# Varying a nanobody against a bacterial cupin domain

The target is a bacterial cupin domain-containing protein, possibly one domain of it: MDTAEVVALLALAQQLPAAWQSRLLGRVGAARIKLARMDRTAAPEEVHDYAEALIVMEGELRLRIAGTTLCLRAGELCLVPAGTAHAVGEGSAGTLLILDT

The starting binder is a nanobody (VHH): EVQLLESGGGLVQPGGSLRLSCAASGFTVGDYYMSWVRQAPGKGPEWVSGISAKSDITYYADSVKGRFTISRDNSKNTLYLQMNSLRAEDTAVYYCARKDPDIHFSRYAYRGQGTLVTVSS

Predicted starting complex, target first:
């Protein structure tokens, strides 16, 4: 009988060797499920040609998107469309789940 | 081994032009979202421009839109940045960078050593 693997996301995130460098957890179709930890550092604006879903599992993500600052807390998701400028603000901390292709 | 080598920087007067080149090896430049990022003295890095994987959809920061043009030549595995109407605030070290799927939010595992552009009278 096959057994599904359980991943303890918060514990695993604390073991990641570098903030903002994700670990691939698995795939659902073409979507990749990735885990990262945040370390309060800001990052400059970026644009890329794929969409991504940003889901905060713990803590908060300060996200500047299209000139507006959003604060995502645990249990909240933001979908960043392809071609949309976005940046991570200082003070973003905790555990982030990322879905992209 | 992935390598990126920028060239074409130099000293230029305001209003002048430069073309930057980025020779890539160890991967096909057309298979990745590629970016130009610059870092002025004493400042953090600033994303400048990007070009999509497989297609030629281009993106620009507001500060350079209309003045800079990103392009690539897949036959030479080379990325370019044509910079026109240069201003003093464009002075920076310019890096080309490859977007990797596990490195997030304008952080790059692979970028070159950079090429210095100085815009001064």
């Amino acid at each position: 009988m096959d057994t599904a693997e359980v991943v303890a996301l918060l514990a695993l995130a604390q073991q990641l060797p570098a903030a903002w460098q994700s670990r691939l957890l698995g795939r659902v179709g073409a979507a990749r499920i990735k885990l990262a930890r945040m370390d309060r550092t800001a990052a400059p604006e970026e644009v890329h040609d794929y969409a991504e879903a940003l889901i905060v599992m713990e803590g908060e993500l300060r996200l500047r998107i299209a000139g507006t600052t959003l604060c995502l807390r645990a249990g909240e998701l933001c979908l960043v469309p392809a071609g949309t400028a976005h940046a991570v603000g200082e003070g973003s901390a905790g555990t982030l789940l990322i879905l992209d292709t | 081994e992935v390598q990126l080598l920028e060239s074409g920087g130099g000293l230029v007067q305001p209003g002048g032009s430069l073309r930057l080149s980025c020779a890539a090896s160890g991967f096909t430049v057309g298979d990745y979202y590629m970016s130009w990022v610059r870092q002025a003295p004493g400042k953090g890095p600033e994303w400048v421009s990007g070009i999509s994987a497989k297609s030629d959809i281009t993106y620009y920061a507001d500060s350079v839109k209309g003045r800079f043009t990103i392009s690539r030549d897949n036959s030479k595995n080379t990325l370019y940045l044509q910079m026109n109407s240069l201003r003093a605030e464009d002075t920076a070290v310019y890096y080309c960078a490859r977007k990797d799927p596990d490195i997030h939010f304008s952080r790059y595992a692979y970028r070159g050593q950079g090429t210095l552009v100085t815009v001064s009278s």

Residues are numbered sequentially along each chain, not by an antibody scheme. Nothing here is measured: every structure and every effect on binding is a computed prediction.

The binder's CDR3 makes most of the contacts. It meets the target loops at W20 to S22 and T41 to E46, and reaches strand residues including K34, L54, H86 and I98. CDR1, CDR2 and the framework gather around target V47 to D49.

Each step mutates the parent, meaning the best design so far, and is judged against it. A variant replaces the parent only if it ranks higher.

## CDR3 and the target loops

The first step is R107Y. In the parent, binder R107 rests against target W20 and hydrogen-bonds to target T41 and the backbone of A42. Predicted affinity decreases following the mutation, so arginine stays. The variant has no reliable pose from which to read new contacts, but a rigid ring probably cannot reproduce the reach and hydrogen bonding of arginine.

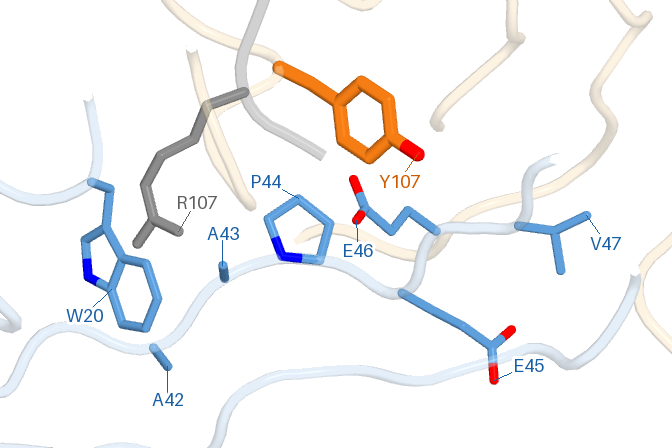
R107Y near target W20 and A42 to V47, with the old side chain in gray, the new one in orange and target residues in blue. Only one of the repeated predictions is pictured each time, with dashes for its possible hydrogen bonds; the text follows the consensus of the predictions, so the two can differ.

I103T puts a smaller, polar side chain where the binder's isoleucine lies against target Q21. With I103T, the binder is expected to bind about as tightly, and the parent is kept. Threonine only grazes target W20 and Q21, while other contacts are both gained and lost. The isoleucine's packing seems to contribute little.

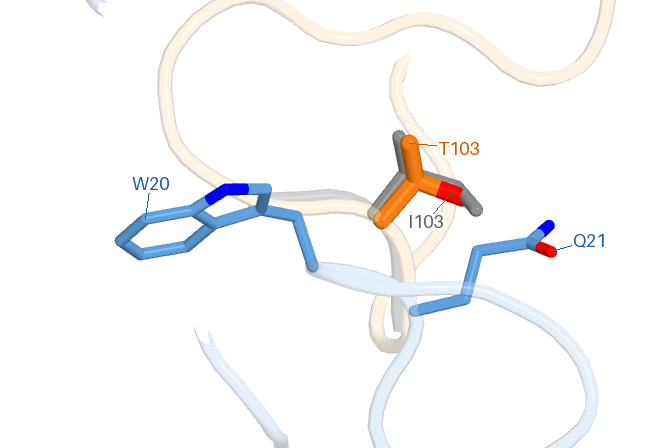
I103T beside target W20 and Q21.

R107S shortens the binder side chain that spans target W20, T41 and A42. In this variant, the modelled interaction is greatly weakened, and the mutation is dropped. The complex cannot be placed with confidence. Serine can form hydrogen bonds, but it is probably too short to reach the arginine's partners or cover the tryptophan ring.

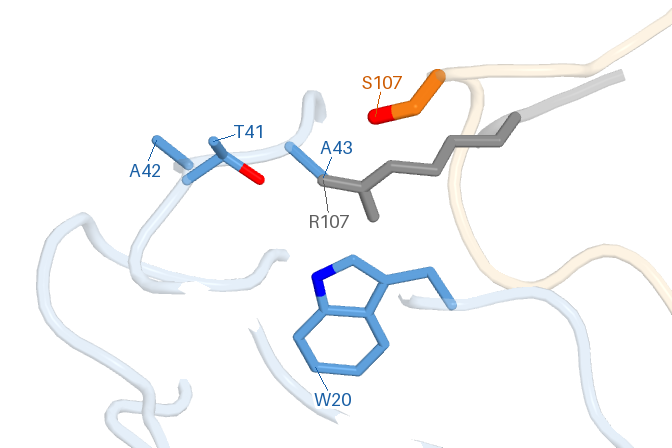
R107S with target W20, T41, A42 and A43.

Consider S106G, at a binder serine that touches target P44 and hydrogen-bonds through its backbone to target E46. Predicted affinity is raised, and this variant becomes the parent. Glycine gives up the P44 contact but keeps the backbone bond. Elsewhere, binder P45 now meets target P44, binder D102 hydrogen-bonds to target Q21, and binder R107 touches target A43. Removing the side chain may let the loop settle closer, or adopt a backbone shape that is easier for glycine.

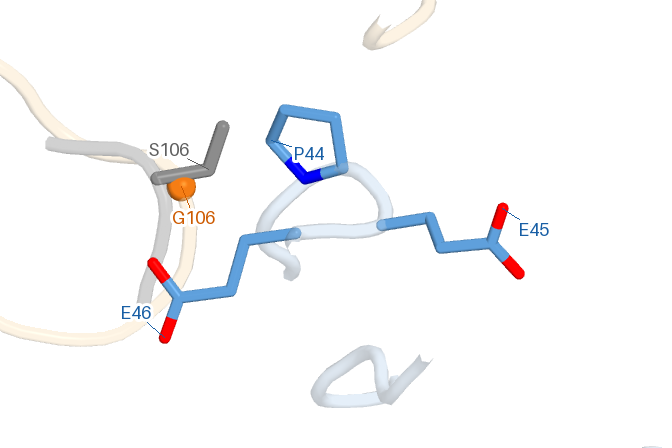
S106G against target P44, E45 and E46.

G106K places a long, positive side chain on the binder glycine, whose contact is the backbone bond to target E46. The predicted verdict on binding is much worse, so glycine remains. No dependable pose emerges. Lysine might seem a natural partner for the nearby glutamate, but a lack of room probably outweighs any attraction.

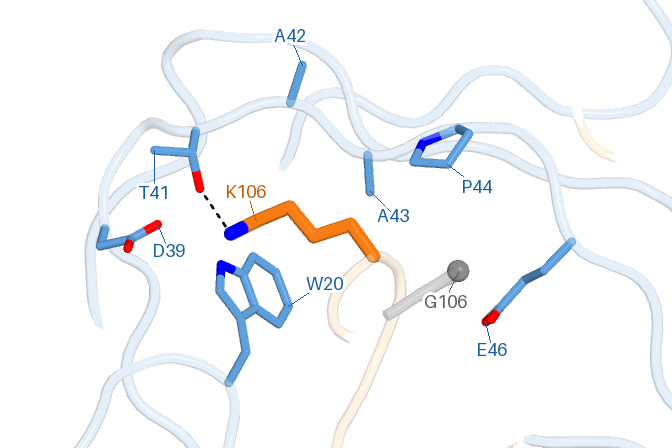
G106K among target W20, D39, T41 to P44 and E46.

## Around target V47 and the strands

Y59T alters a binder CDR2 tyrosine that lies across target V47, D49 and G83. Computed affinity decreases relative to the parent, which keeps its tyrosine. Threonine makes only glancing contact with V47. Both residues carry a hydroxyl, so the loss likely reflects the length and broad surface of the ring.

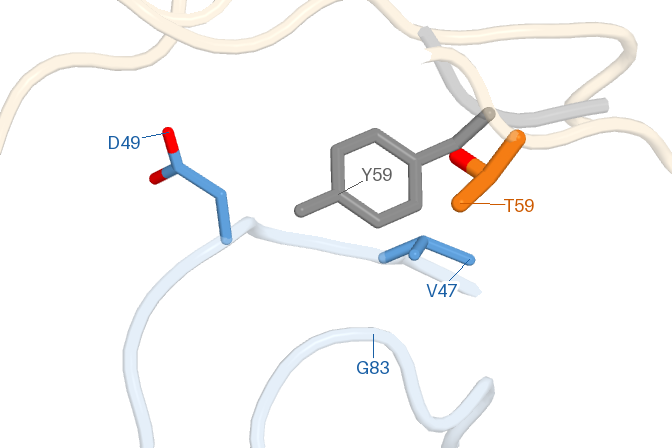
Y59T with target V47, D49 and G83.

S55R+H104E changes two binder loops at once. S55, in CDR2, has no consistent target contact. H104, in CDR3, makes a backbone-to-backbone bond with target W20, hydrogen-bonds to S22 and presses against S22 and I98. With both mutations, the binder is expected to bind more tightly, and the pair is carried forward.

Binder E104 keeps the histidine's contacts, adds packing against target W20 and forms a salt bridge with target K34, although it lies near the target's acidic E52 and D100. Binder R55 has no regular partner in this model. Elsewhere, binder Y59 gains contact with target H48, binder Y33 and A53 let go of target D49, and binder D102 loses its bond to target Q21. The salt bridge is a plausible source of the gain, but neither mutation is tested alone.

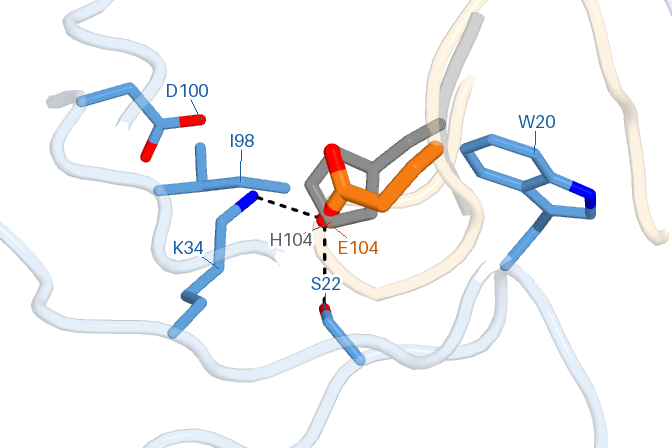
H104E with target W20, S22, K34, I98 and D100.

Y33W enlarges a binder CDR1 residue that contacts target V47 and H48 and hydrogen-bonds to the V47 backbone. In the Y33W variant, the predicted interaction is weakened, and the parent stands. Tryptophan makes the same contacts and adds target D49, while binder Y59 loses touch with target H48. This exchange does not clearly explain the drop.

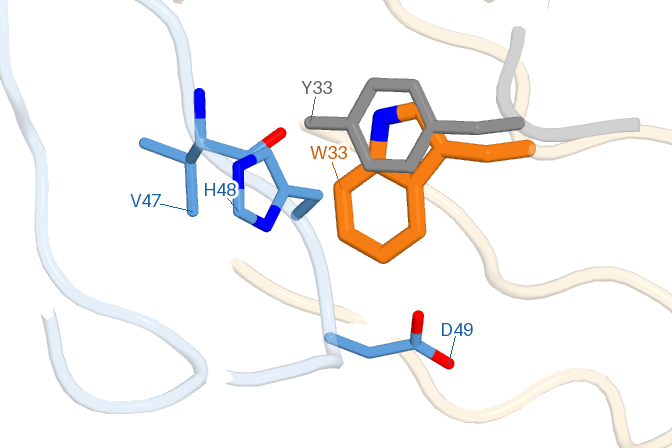
Y33W beside target V47, H48 and D49.

Consider F105W. The binder's phenylalanine sits in a largely hydrophobic pocket lined by target W20, L54, H86 and V88. Relative to the parent, predicted affinity is sharply lowered, so F105 is retained. The variant's pose is too uncertain to interpret. A pocket that fits a phenyl ring may simply be too small for an indole.

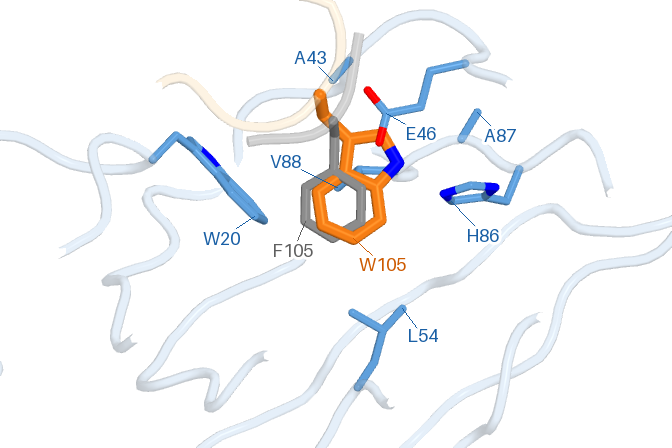
F105W among target residues including W20, L54, H86 and V88.

P101L replaces a binder CDR3 proline whose backbone hydrogen-bonds to target K34. The computed verdict is that binding worsens, and proline is kept. Leucine preserves the bond and adds contact with target R32, so the contacts alone do not account for the result. Proline restricts the backbone and may help hold CDR3 in its bound shape.

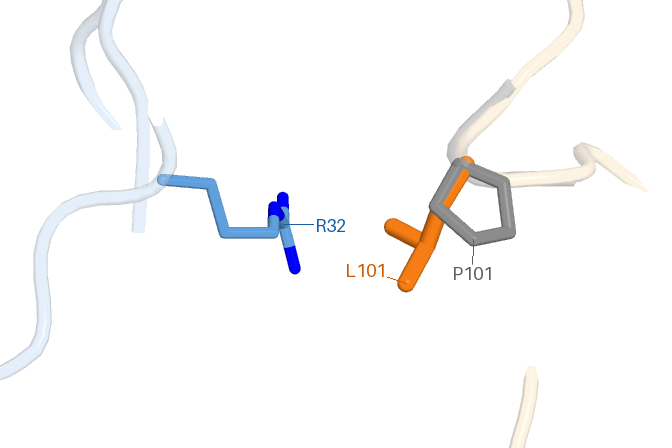
P101L next to target R32.

## Along the target loop from T41 to Y50

K99H changes the binder lysine that forms a salt bridge with target E46. Predicted affinity decreases steeply, and the parent is unchanged. Histidine only brushes target E46 and Y50, although binder G106 regains a backbone bond to E46 that the current parent lacks. Shorter than lysine and mostly uncharged at neutral pH, histidine is probably a poor partner for the glutamate.

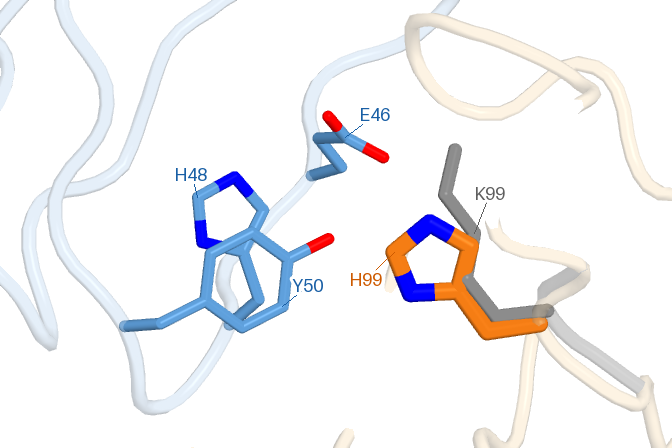
K99H with target E46, H48 and Y50.

R107S returns, now in a parent whose arginine lies against target W20 and A43 and hydrogen-bonds to the T41 side chain and the backbones of T41 and A42. With serine here, the binder is expected to bind far less tightly, so R107 stays. Again there is no trustworthy pose. The mutations adopted in between do not appear to relieve the dependence on this side chain.

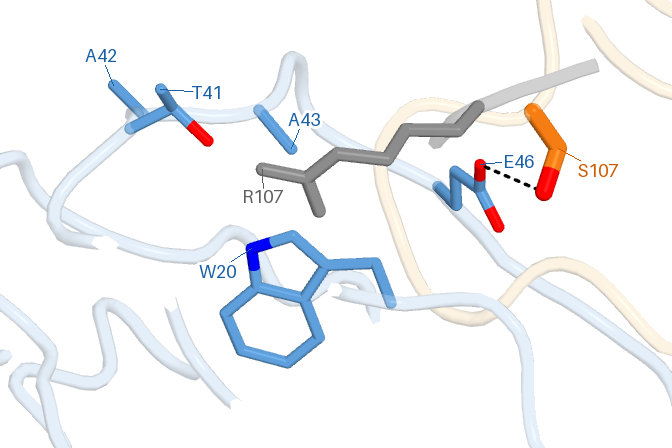
R107S near target W20, T41 to A43 and E46.

G106I introduces a branched, hydrophobic side chain where the binder's glycine now only skims target A43 to E46. In this variant, the modelled interaction is much weaker, and glycine is retained. The binder's placement is uncertain. Isoleucine and lysine differ greatly in chemistry yet fare alike, which points to limited space or a need for glycine's backbone freedom.

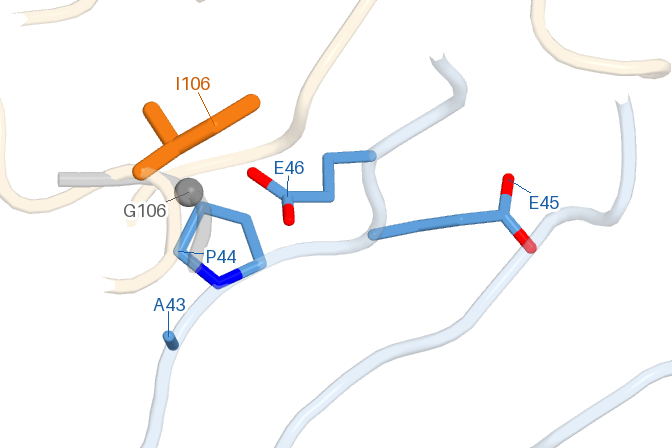
G106I along target A43, P44, E45 and E46.

Consider Y33E, which puts an acid in place of the binder ring that touches target V47 and H48 and bonds to the V47 backbone. Predicted affinity is raised substantially, and the variant becomes the parent. Glutamate trades the tyrosine's contacts for a hydrogen bond to target H48, despite sitting near the like charge of target E46. Taken with Y33W, this suggests that a smaller polar partner for the histidine suits the site better than aromatic bulk, though the contacts hardly explain the size of the gain.

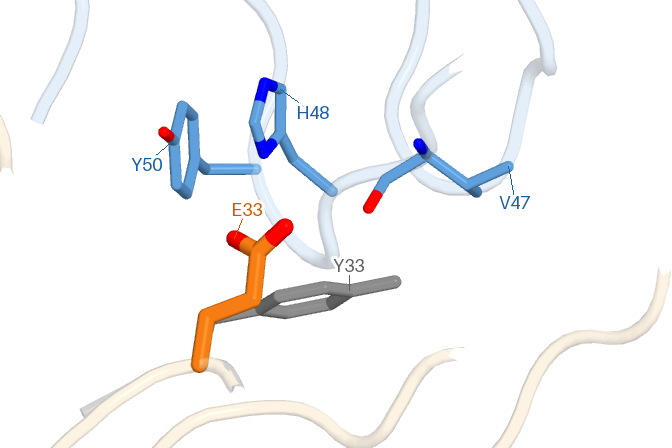
Y33E beside target V47, H48 and Y50.

## CDR3 between target W20, K34 and E46

E104D shortens a binder side chain by one methylene group. The parent's glutamate forms a salt bridge with target K34, contacts W20, S22 and I98, and hydrogen-bonds to S22 and, backbone to backbone, to W20. The predicted verdict is worse binding, so glutamate stays. Aspartate keeps the salt bridge and hydrogen bonds and adds a bond to the target S22 backbone, but no longer packs against that residue. The contacts give no clear cause, though glutamate's extra length may allow better geometry.

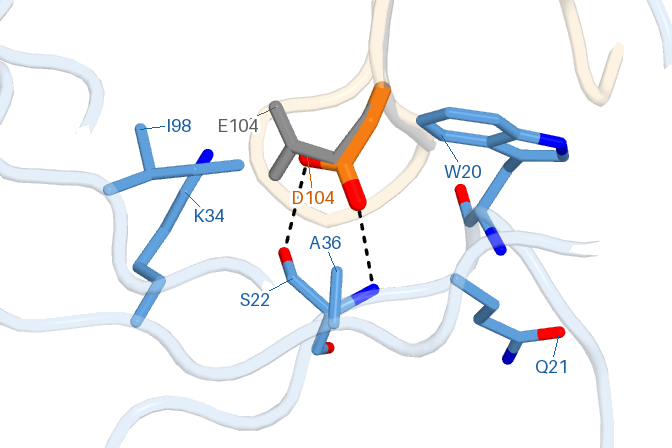
E104D with target W20 to S22, K34, A36 and I98.

K99A+G106Y changes both the binder lysine paired with target E46 and the glycine lying lightly along target A43 to E46. Computed affinity falls far below the parent's, and neither mutation is kept. Alanine makes no lasting contact, tyrosine leans on target E46, and binder P101 loses its backbone bond to target K34. Earlier steps suggest that both the lost charge and the added bulk could hurt, but their shares cannot be separated.

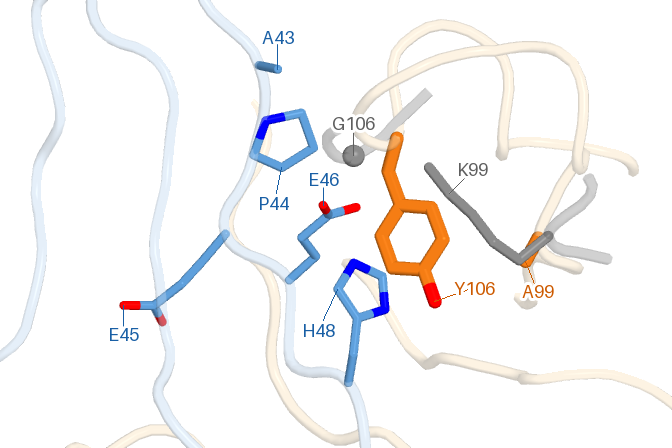
K99A+G106Y near target A43 to E46 and H48.

E104M puts an uncharged side chain of similar length in place of the binder glutamate that engages target W20, S22, K34 and I98. With E104M, the binder is expected to bind less tightly, and the parent stands. Methionine touches the same residues and keeps the backbone bond to W20, but loses the K34 salt bridge and the S22 hydrogen bond. Alongside E104D, this suggests that the position benefits from charge and reach together.

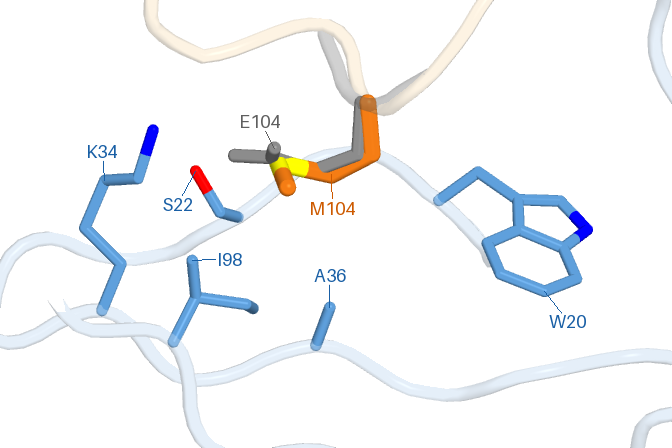
E104M among target W20, S22, K34, A36 and I98.

R107Q substitutes a neutral amide for the binder arginine that covers target W20 and A43 and hydrogen-bonds to T41 and A42. In this variant, the predicted interaction is weakened, so arginine is kept. Glutamine preserves the packing and the bond to the target T41 side chain, but not the bonds to the T41 and A42 backbones. Glutamine and tyrosine both cost less than serine, so bulk may supply part of what arginine offers, with its guanidinium group supplying the rest.

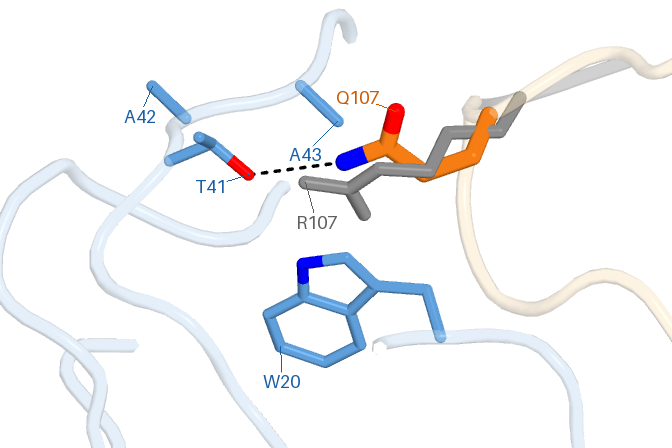
R107Q with target W20, T41, A42 and A43.

## The whole interface

The highest-ranked design in the series carries Y33E+S55R+H104E+S106G: EVQLLESGGGLVQPGGSLRLSCAASGFTVGDYEMSWVRQAPGKGPEWVSGISAKRDITYYADSVKGRFTISRDNSKNTLYLQMNSLRAEDTAVYYCARKDPDIEFGRYAYRGQGTLVTVSS

It is predicted to bind far better than the starting nanobody, and its interface is modelled with confidence. In this complex, binder R55 forms a salt bridge with target D49, a contact not seen when that mutation enters the series.

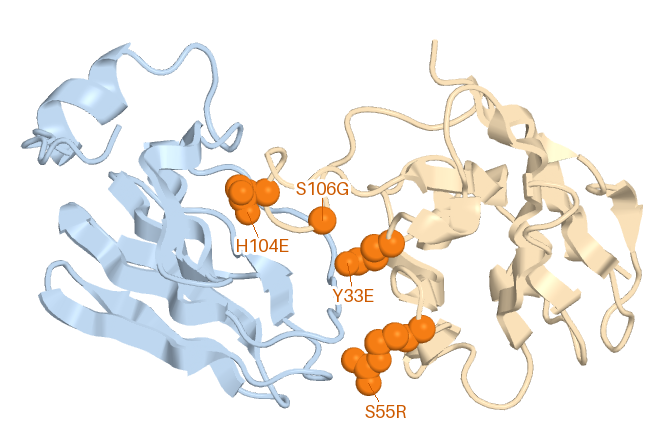
The whole final complex, with the target in pale blue, the binder in pale orange and side chains that differ from the start as orange spheres.

The predictions favor a binder anchored through CDR3. They call for a lysine at position 99 to pair with target E46, a phenylalanine at 105 to fit the hydrophobic pocket, and an arginine at 107 to cover target W20 and bond to the T41 and A42 backbones. At binder position 104, glutamate pairs with target K34 and outranks both a shorter acid and a neutral chain. Glycine is preferred at 106 and proline at 101, while 103 tolerates either isoleucine or threonine.

Outside CDR3, the predictions favor glutamate over an aromatic ring at binder position 33, facing target H48, and tyrosine at 59, lying over target V47 to D49. Arginine at binder position 55 is compatible with the site, though its own contribution is untested. The changes to avoid most, judged by predicted affinity, are adding bulk at binder position 106, enlarging the ring at 105, cutting 107 down to a short side chain and giving up the lysine at 99.